The surface covered by this 65-residue minibinder was a largely nonpolar stretch of β-sheet, flanked by helices and loops, on an alpha/beta hydrolase fold-3 domain-containing protein from Mycolicibacterium. All structures and shifts in binding described here were computed, and none was measured.

Target: MESLQRHVRGVRETTALVAGVPVRRFRPARTGAGLIFHVHGGAFVAGSSLAARAHSQLASSHDVELVSVDYRLAPEHPFPAGLDDLWAVYSEVARDRPTVIVGESAGGGLAMSLVRRVLDRGAAAPEGLVTMFPWADLTNTSDSFLRNEHRDLLSRKGLSRSAVAYAGDHDLTNPLVSPLYGPLQTFLQR

Starting binder: MPKKRKLRLRGLDVERSENEDGIVAFTVADFDADDAIEEVVDKFVDAIFSKQYGSLEEDEVEVEE

A model of the two together, with the target as the first chain:
Amino acid sequence: MESLQRHVRGVRETTALVAGVPVRRFRPARTGAGLIFHVHGGAFVAGSSLAARAHSQLASSHDVELVSVDYRLAPEHPFPAGLDDLWAVYSEVARDRPTVIVGESAGGGLAMSLVRRVLDRGAAAPEGLVTMFPWADLTNTSDSFLRNEHRDLLSRKGLSRSAVAYAGDHDLTNPLVSPLYGPLQTFLQR
Amino acid sequence: MPKKRKLRLRGLDVERSENEDGIVAFTVADFDADDAIEEVVDKFVDAIFSKQYGSLEEDEVEVEE
């Protein structure tokens, strides 16, 4: 059935493929209809759904499934590959489920790009989103942003390389690359 | 239509906003309060699922004296 299972404080963790995309699922003993859709950070070039283990209590606290996506990463797979993977999973798992999207850093920016794509395609919008330190303007590698350098890949040079690797031949100001330049800028502090 | 409100919860700077499609967003900007972040995220997830935002304002007061 599932290849591997973990249980941590009553939450069952499994891996699966959804629309051909690897995901990590967290299911508490009581699982209602709601969904937490998690988008990990890692400057678009690193990270995995293992980051969702830090959020496993959200699943049990709200009696909902949490799904975290192992979306394709730059530089091997530049924009829009990771966004396409997020869309493919979201459009399948969030159907007819009240959904909250949670994302940190680059995952916060990707969460906003996903919401834009969901709205553009007329799919069911999430109830809301929670972003932590979202990186949503890939032209911005300022000193205030670098204040968080004790995180991996947050140096100015590292961020610039990651932004270029993710964008590929797309402009850094493309609104799906950098949500600050699109209509969801309302969700961001400038 | 878009509404924004700045809050300070558990030592974190947070912004609540809502877009024209009725999607509510919570953005956490303060990185230095790592031990509180998951508790704050838990409260935001609860507020969004329940559509009840008033309890957050009662627990944390920063901007409105």

The binder's third strand paired with the target's backbone from L129 to F133. Its helix lay across target I36, L58, H62, V100 and V130, while its first two strands reached target T186 to Q189. Each trial altered the incumbent, the best design up to that point.

## Trial 1: D21T + F26R

Applied to the starting binder, D21T + F26R was predicted to be detrimental to binding. Binder T21 still touched target L119, and R26 kept its backbone hydrogen bonds to target L129 and T131, but binder K4 and N19 lost contacts around target T186 to L188. Arginine may have suited the nonpolar sheet poorly, though neither change was tested alone.

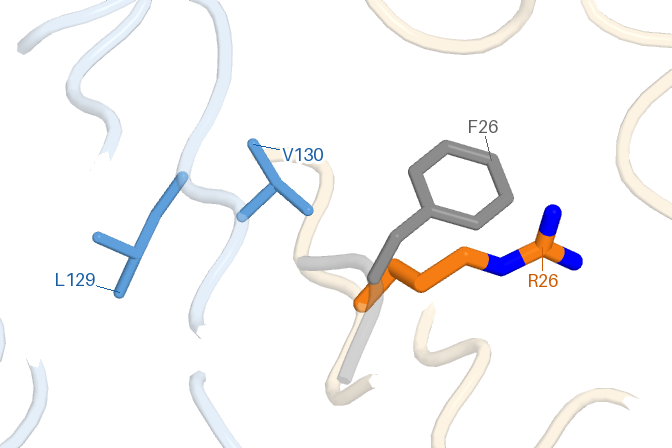
F26R near target L129 and V130, with the old side chain gray, the new one orange and target residues blue. Throughout, dashed lines are the polar contacts of just the one model drawn; the text follows the consensus of the predictions, so the two can differ.

## Trial 2: F26Y + D46E

In terms of predicted binding, F26Y + D46E left the binder on par with the incumbent. Tyrosine preserved the aromatic ring and the strand pairing, and binder E46 rested against target H62 as the aspartate had. Both changes were conservative, and the starting design stayed.

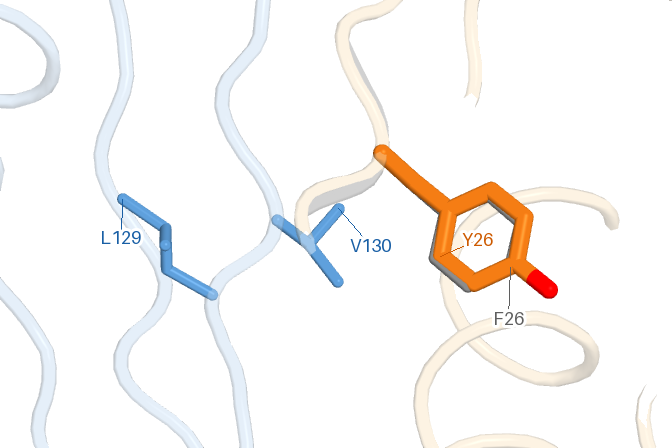
F26Y beside target L129 and V130.

## Trial 3: V28I + E38A

What V28I + E38A produced in the model was essentially unaltered binding. Binder I28 retained valine's backbone hydrogen bonds and its contact with target M132. Alanine at binder position 38 gave up a hydrogen bond to target H55 and contact with L58, suggesting that these were dispensable, unless the isoleucine compensated.

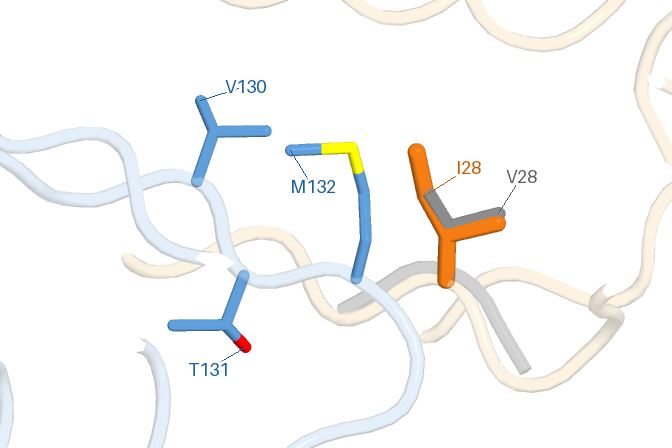
V28I with target V130, T131 and M132.

## Trial 4: V45N + I48N

V45N + I48N likely made the binder far looser than the incumbent. Binder V45 had nestled against target I36 and H62, and I48 against V100, E127 and G128. The pose shifted, leaving N45 hydrogen-bonded to the target's H62 backbone and N48 without a lasting contact. Polar amides were presumably poor substitutes for hydrocarbon on this face of the helix.

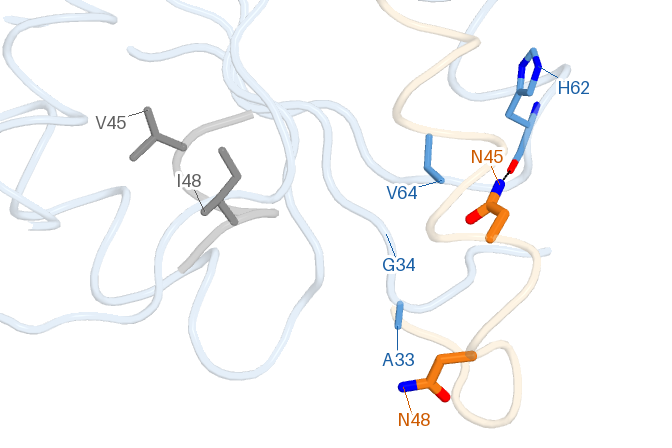
V45N + I48N near target G34, H62 and V64, with the old binder laid onto the new pose.

## Trial 5: A25E + V45H

With A25E + V45H, predicted affinity fell steeply, and the binder could not be placed reliably. Binder A25 had sat against target L129 and F187, where a glutamate would probably bury its charge. Histidine brought a larger, polar ring to the site V45 had filled. Either could have been responsible.

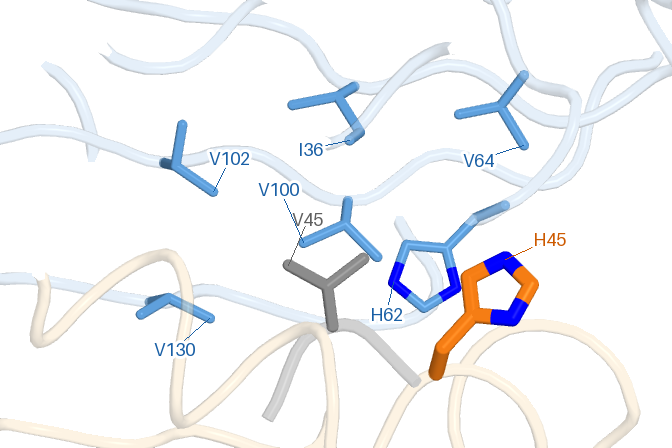
V45H among target I36, H62, V64 and V100.

## Trial 6: R16M + I48L

Applied to the starting binder, R16M + I48L was predicted to be beneficial. Binder position 16 made no persistent target contact as either residue. L48 kept target V100 and G128 but traded E127 for nonpolar L129, while binder F49 gained target T99 and lost H62. A better leucine fit was a plausible, unisolated cause. Both changes were carried into the new incumbent.

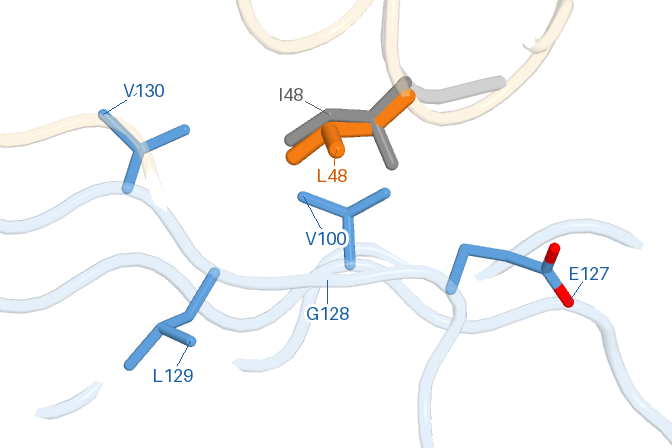
I48L with target V100, E127, G128 and L129.

## Trial 7: E15G + E18P

For binding, E15G + E18P presumably made the binder inferior to the incumbent. Binder E15 lost its contact with target Q189, position 18 no longer grazed T186 and F187, and binder K4 lost its hydrogen bond to target L188. Glycine is flexible and proline lacks a backbone NH, so the pair may have destabilized the second strand.

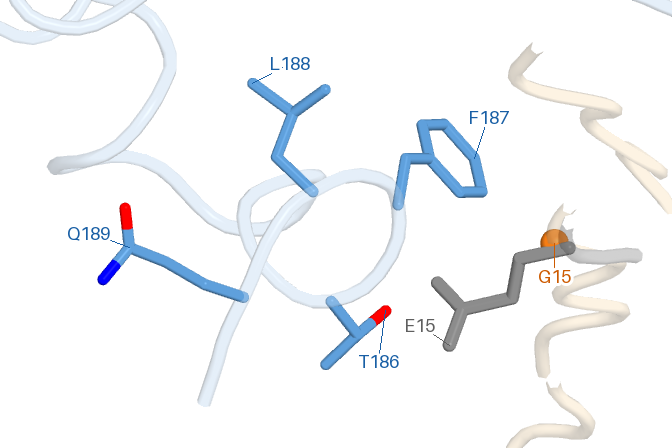
E15G near target T186 to Q189.

## Trial 8: N19W + F31Y

N19W + F31Y produced much the same predicted binding. Binder W19 extended beyond target L184 and F187 to M112, V115 and L129. However, Y31 only brushed target F133, and binder K4, E15 and I23 each lost a contact. The wider reach of tryptophan may have been offset by these losses.

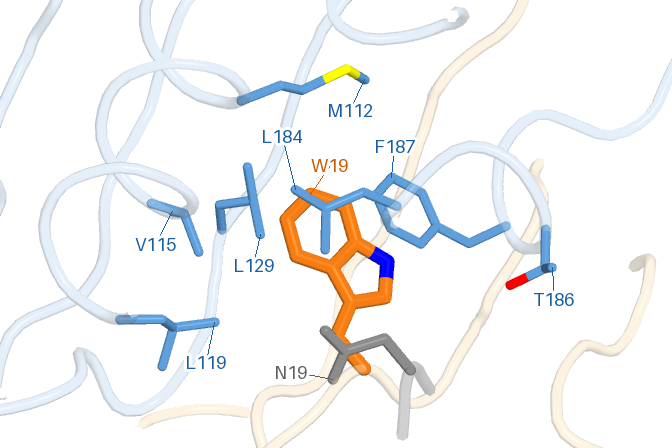
N19W among target M112, V115, L129, L184 and F187.

## Trial 9: V45R + L48N

V45R + L48N likely made a much looser binder, for which no dependable pose emerged. A long, charged side chain replaced the valine against target I36 and H62, and an amide replaced the leucine against V100 and L129. As in trial 4, the helix had probably lost its nonpolar footing.

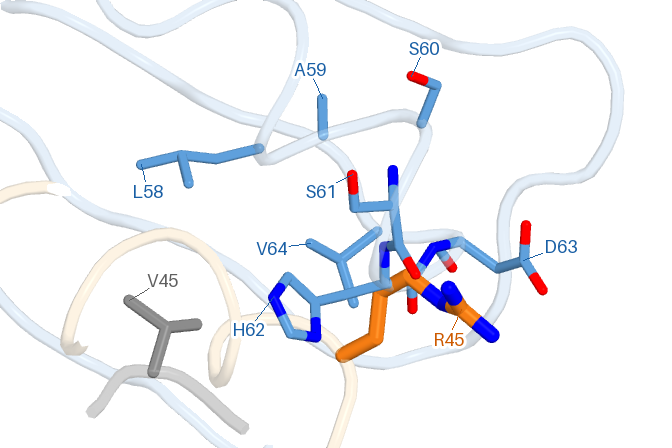
V45R near target L58, H62 and V64, with the variant laid onto the earlier design's pose.

## Trial 10: E38D + D46P

With E38D + D46P, affinity was expected to stay put. The shorter binder D38 still hydrogen-bonded to target H55, and P46 still touched H62. Binder V41 and F44 lost target V130, while F31 and F49 picked up target R151 and G34. Proline usually strains a helix, and the contacts did not explain why it was tolerated.

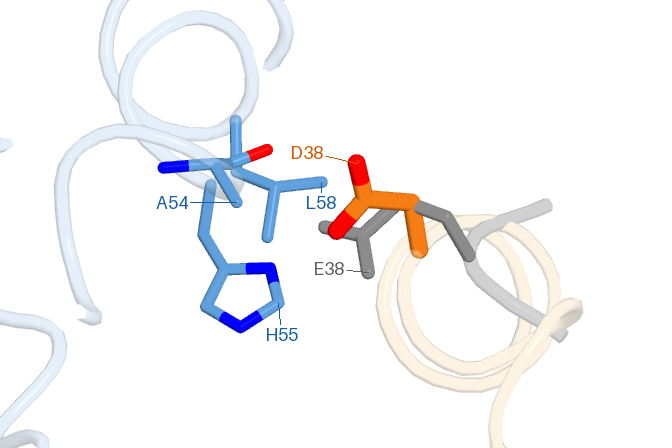
E38D with target A54, H55 and L58.

## Trial 11: F26M + F31W

Applied to the incumbent, F26M + F31W was predicted to harm binding. Binder M26 kept the strand pairing but lost the contact that F26 made with target V130 in the incumbent. W31 stayed against target F133. Together with the arginine and tyrosine trials, this hinted that position 26 favored a phenyl-type ring, although tryptophan could have contributed.

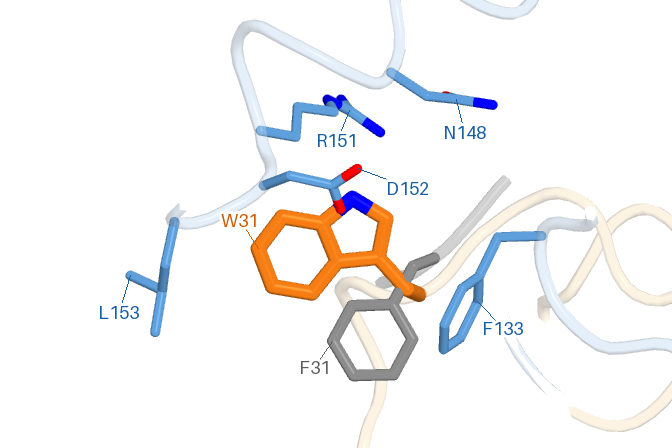
F31W near target F133, N148 and R151.

## Trial 12: F44L + D46K

In terms of binding, F44L + D46K presumably made the binder superior to the incumbent. Binder L44 still met target V130, K46 still met H62, and binder S17 gained contact with target F187. Leucine and lysine both favor helices more than the residues they replaced, which may have helped, but the contacts explained little. This design became the incumbent.

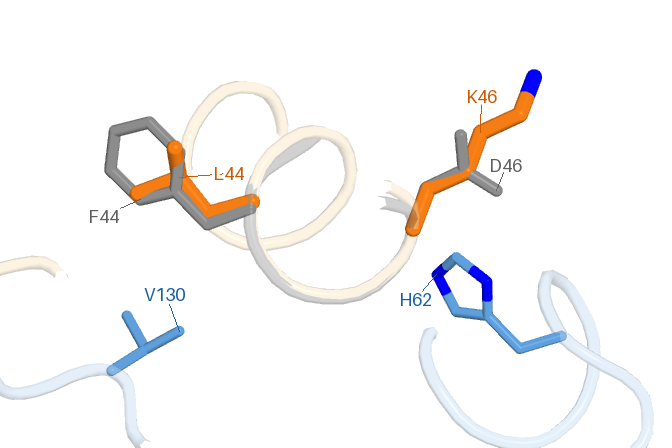
F44L + D46K with target H62 and V130.

## Trial 13: P2S + D30S

What P2S + D30S produced was no appreciable shift in computed binding. Binder S2 came lightly against target T186, where proline had made no regular contact, and S30 skimmed target F133 as aspartate had. Both loop positions seemed too peripheral to matter much.

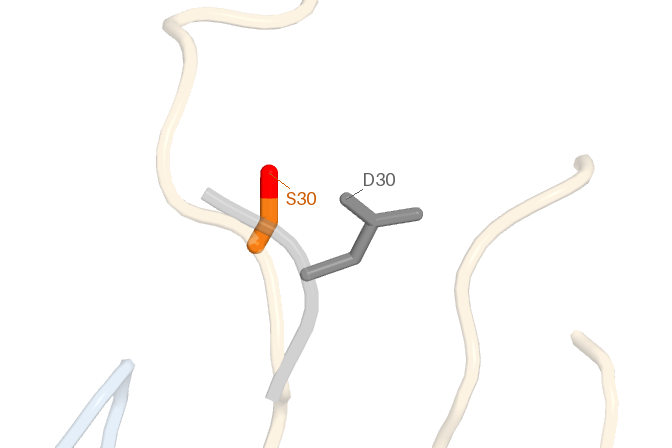
D30S, with no target residue close enough to be drawn.

## Trial 14: N19L + D30S

N19L + D30S likely made the binder neither tighter nor looser. S30 remained marginal, and binder L19 kept target L184 but lost F187, as did I23 and T27. Binder V24 gained a backbone hydrogen bond to target E127. As with tryptophan, a more hydrophobic residue at position 19 brought no evident net benefit.

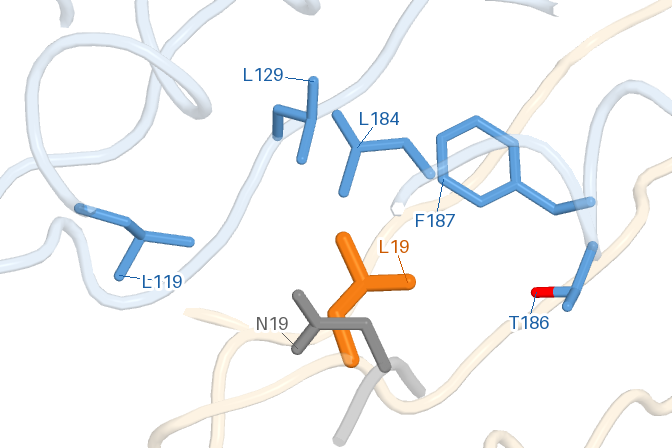
N19L near target L129, L184 and F187.

## Trial 15: F31Y + I37L

With F31Y + I37L, predicted affinity held about level. Binder Y31 lay against target F133 like the phenylalanine before it, and L37 added F133 to its contact with M132. Similar side chains appeared interchangeable here, and the incumbent stayed.

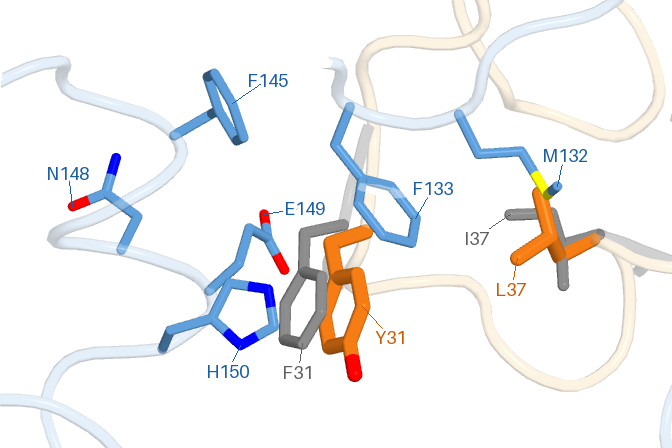
F31Y + I37L near target M132, F133 and N148.

## Trial 16: I23T + I37F

Applied to the incumbent, I23T + I37F was predicted to be detrimental. Binder I23 had pressed against target L119 and F187, whereas the smaller, polar T23 only grazed V115 and A125 to G128. Binder A25 also lost F187, and K4 lost target T186 and L188. Since F37 kept target M132 and added F133, threonine seemed the likelier cause.

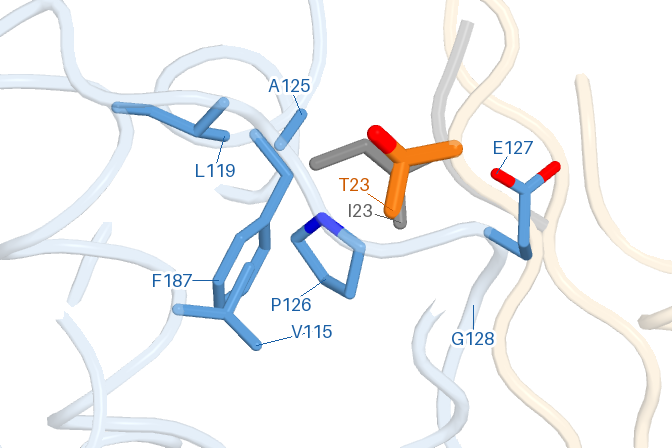
I23T with target V115, L119, P126 and F187.

## Trial 17: I23Q + F26H

For binding, I23Q + F26H presumably left the binder far inferior to the incumbent, with no trustworthy placement on the target. Polar groups replaced the isoleucine against target L119 and F187 and the phenylalanine against V130. Losing nonpolar cover on both faces of the pairing strand may have undermined it.

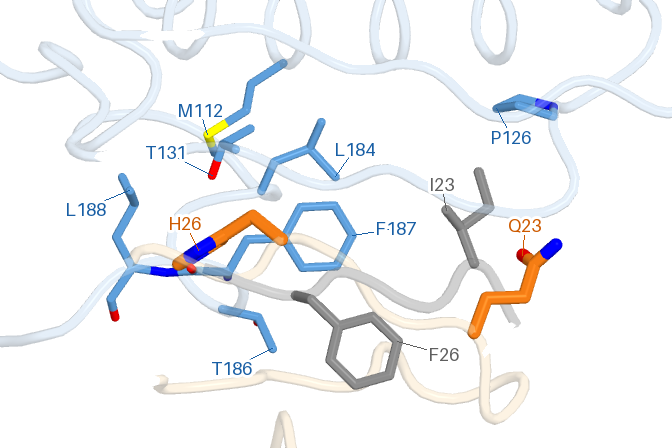
I23Q + F26H near target P126, T131 and F187, with the variant laid onto the earlier design's pose.

## What the predictions favored

The best design came from trial 12 and carried R16M + F44L + D46K + I48L. It was predicted to bind better than the starting design, with a confidently modelled interface.

Final binder: MPKKRKLRLRGLDVEMSENEDGIVAFTVADFDADDAIEEVVDKLVKALFSKQYGSLEEDEVEVEE

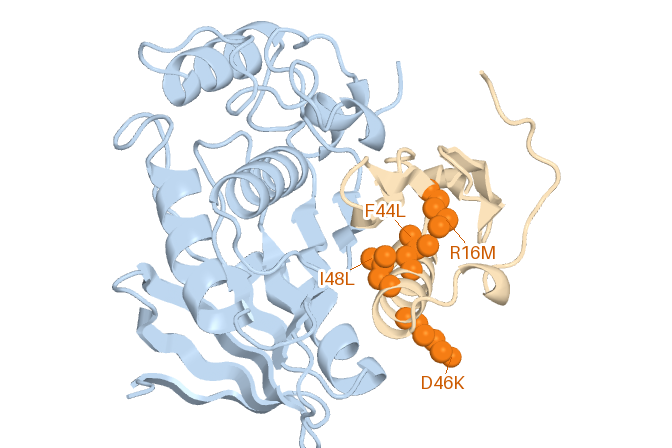
The final complex, with the target pale blue, the binder pale orange and side chains that differ from the start as orange spheres.

The predictions favored a binder strand, V24 to V28, paired with target L129 to F133 and supported by nonpolar side chains: isoleucine at 23 against target L119 and F187, alanine at 25, and phenylalanine or tyrosine at 26. On the binder's helix, they favored valine at 45 against target I36 and H62, and leucine at 48 against V100 and L129. Leucine at 44 with lysine at 46 was preferred as a pair. Binder positions 2, 19, 30 and 38 were permissive.

Because changes came in pairs, individual assignments remained inferences. The models chiefly argued against polar or charged replacements at binder positions 23, 25, 45 and 48, against arginine, methionine or histidine at 26, and against glycine and proline together in the second strand.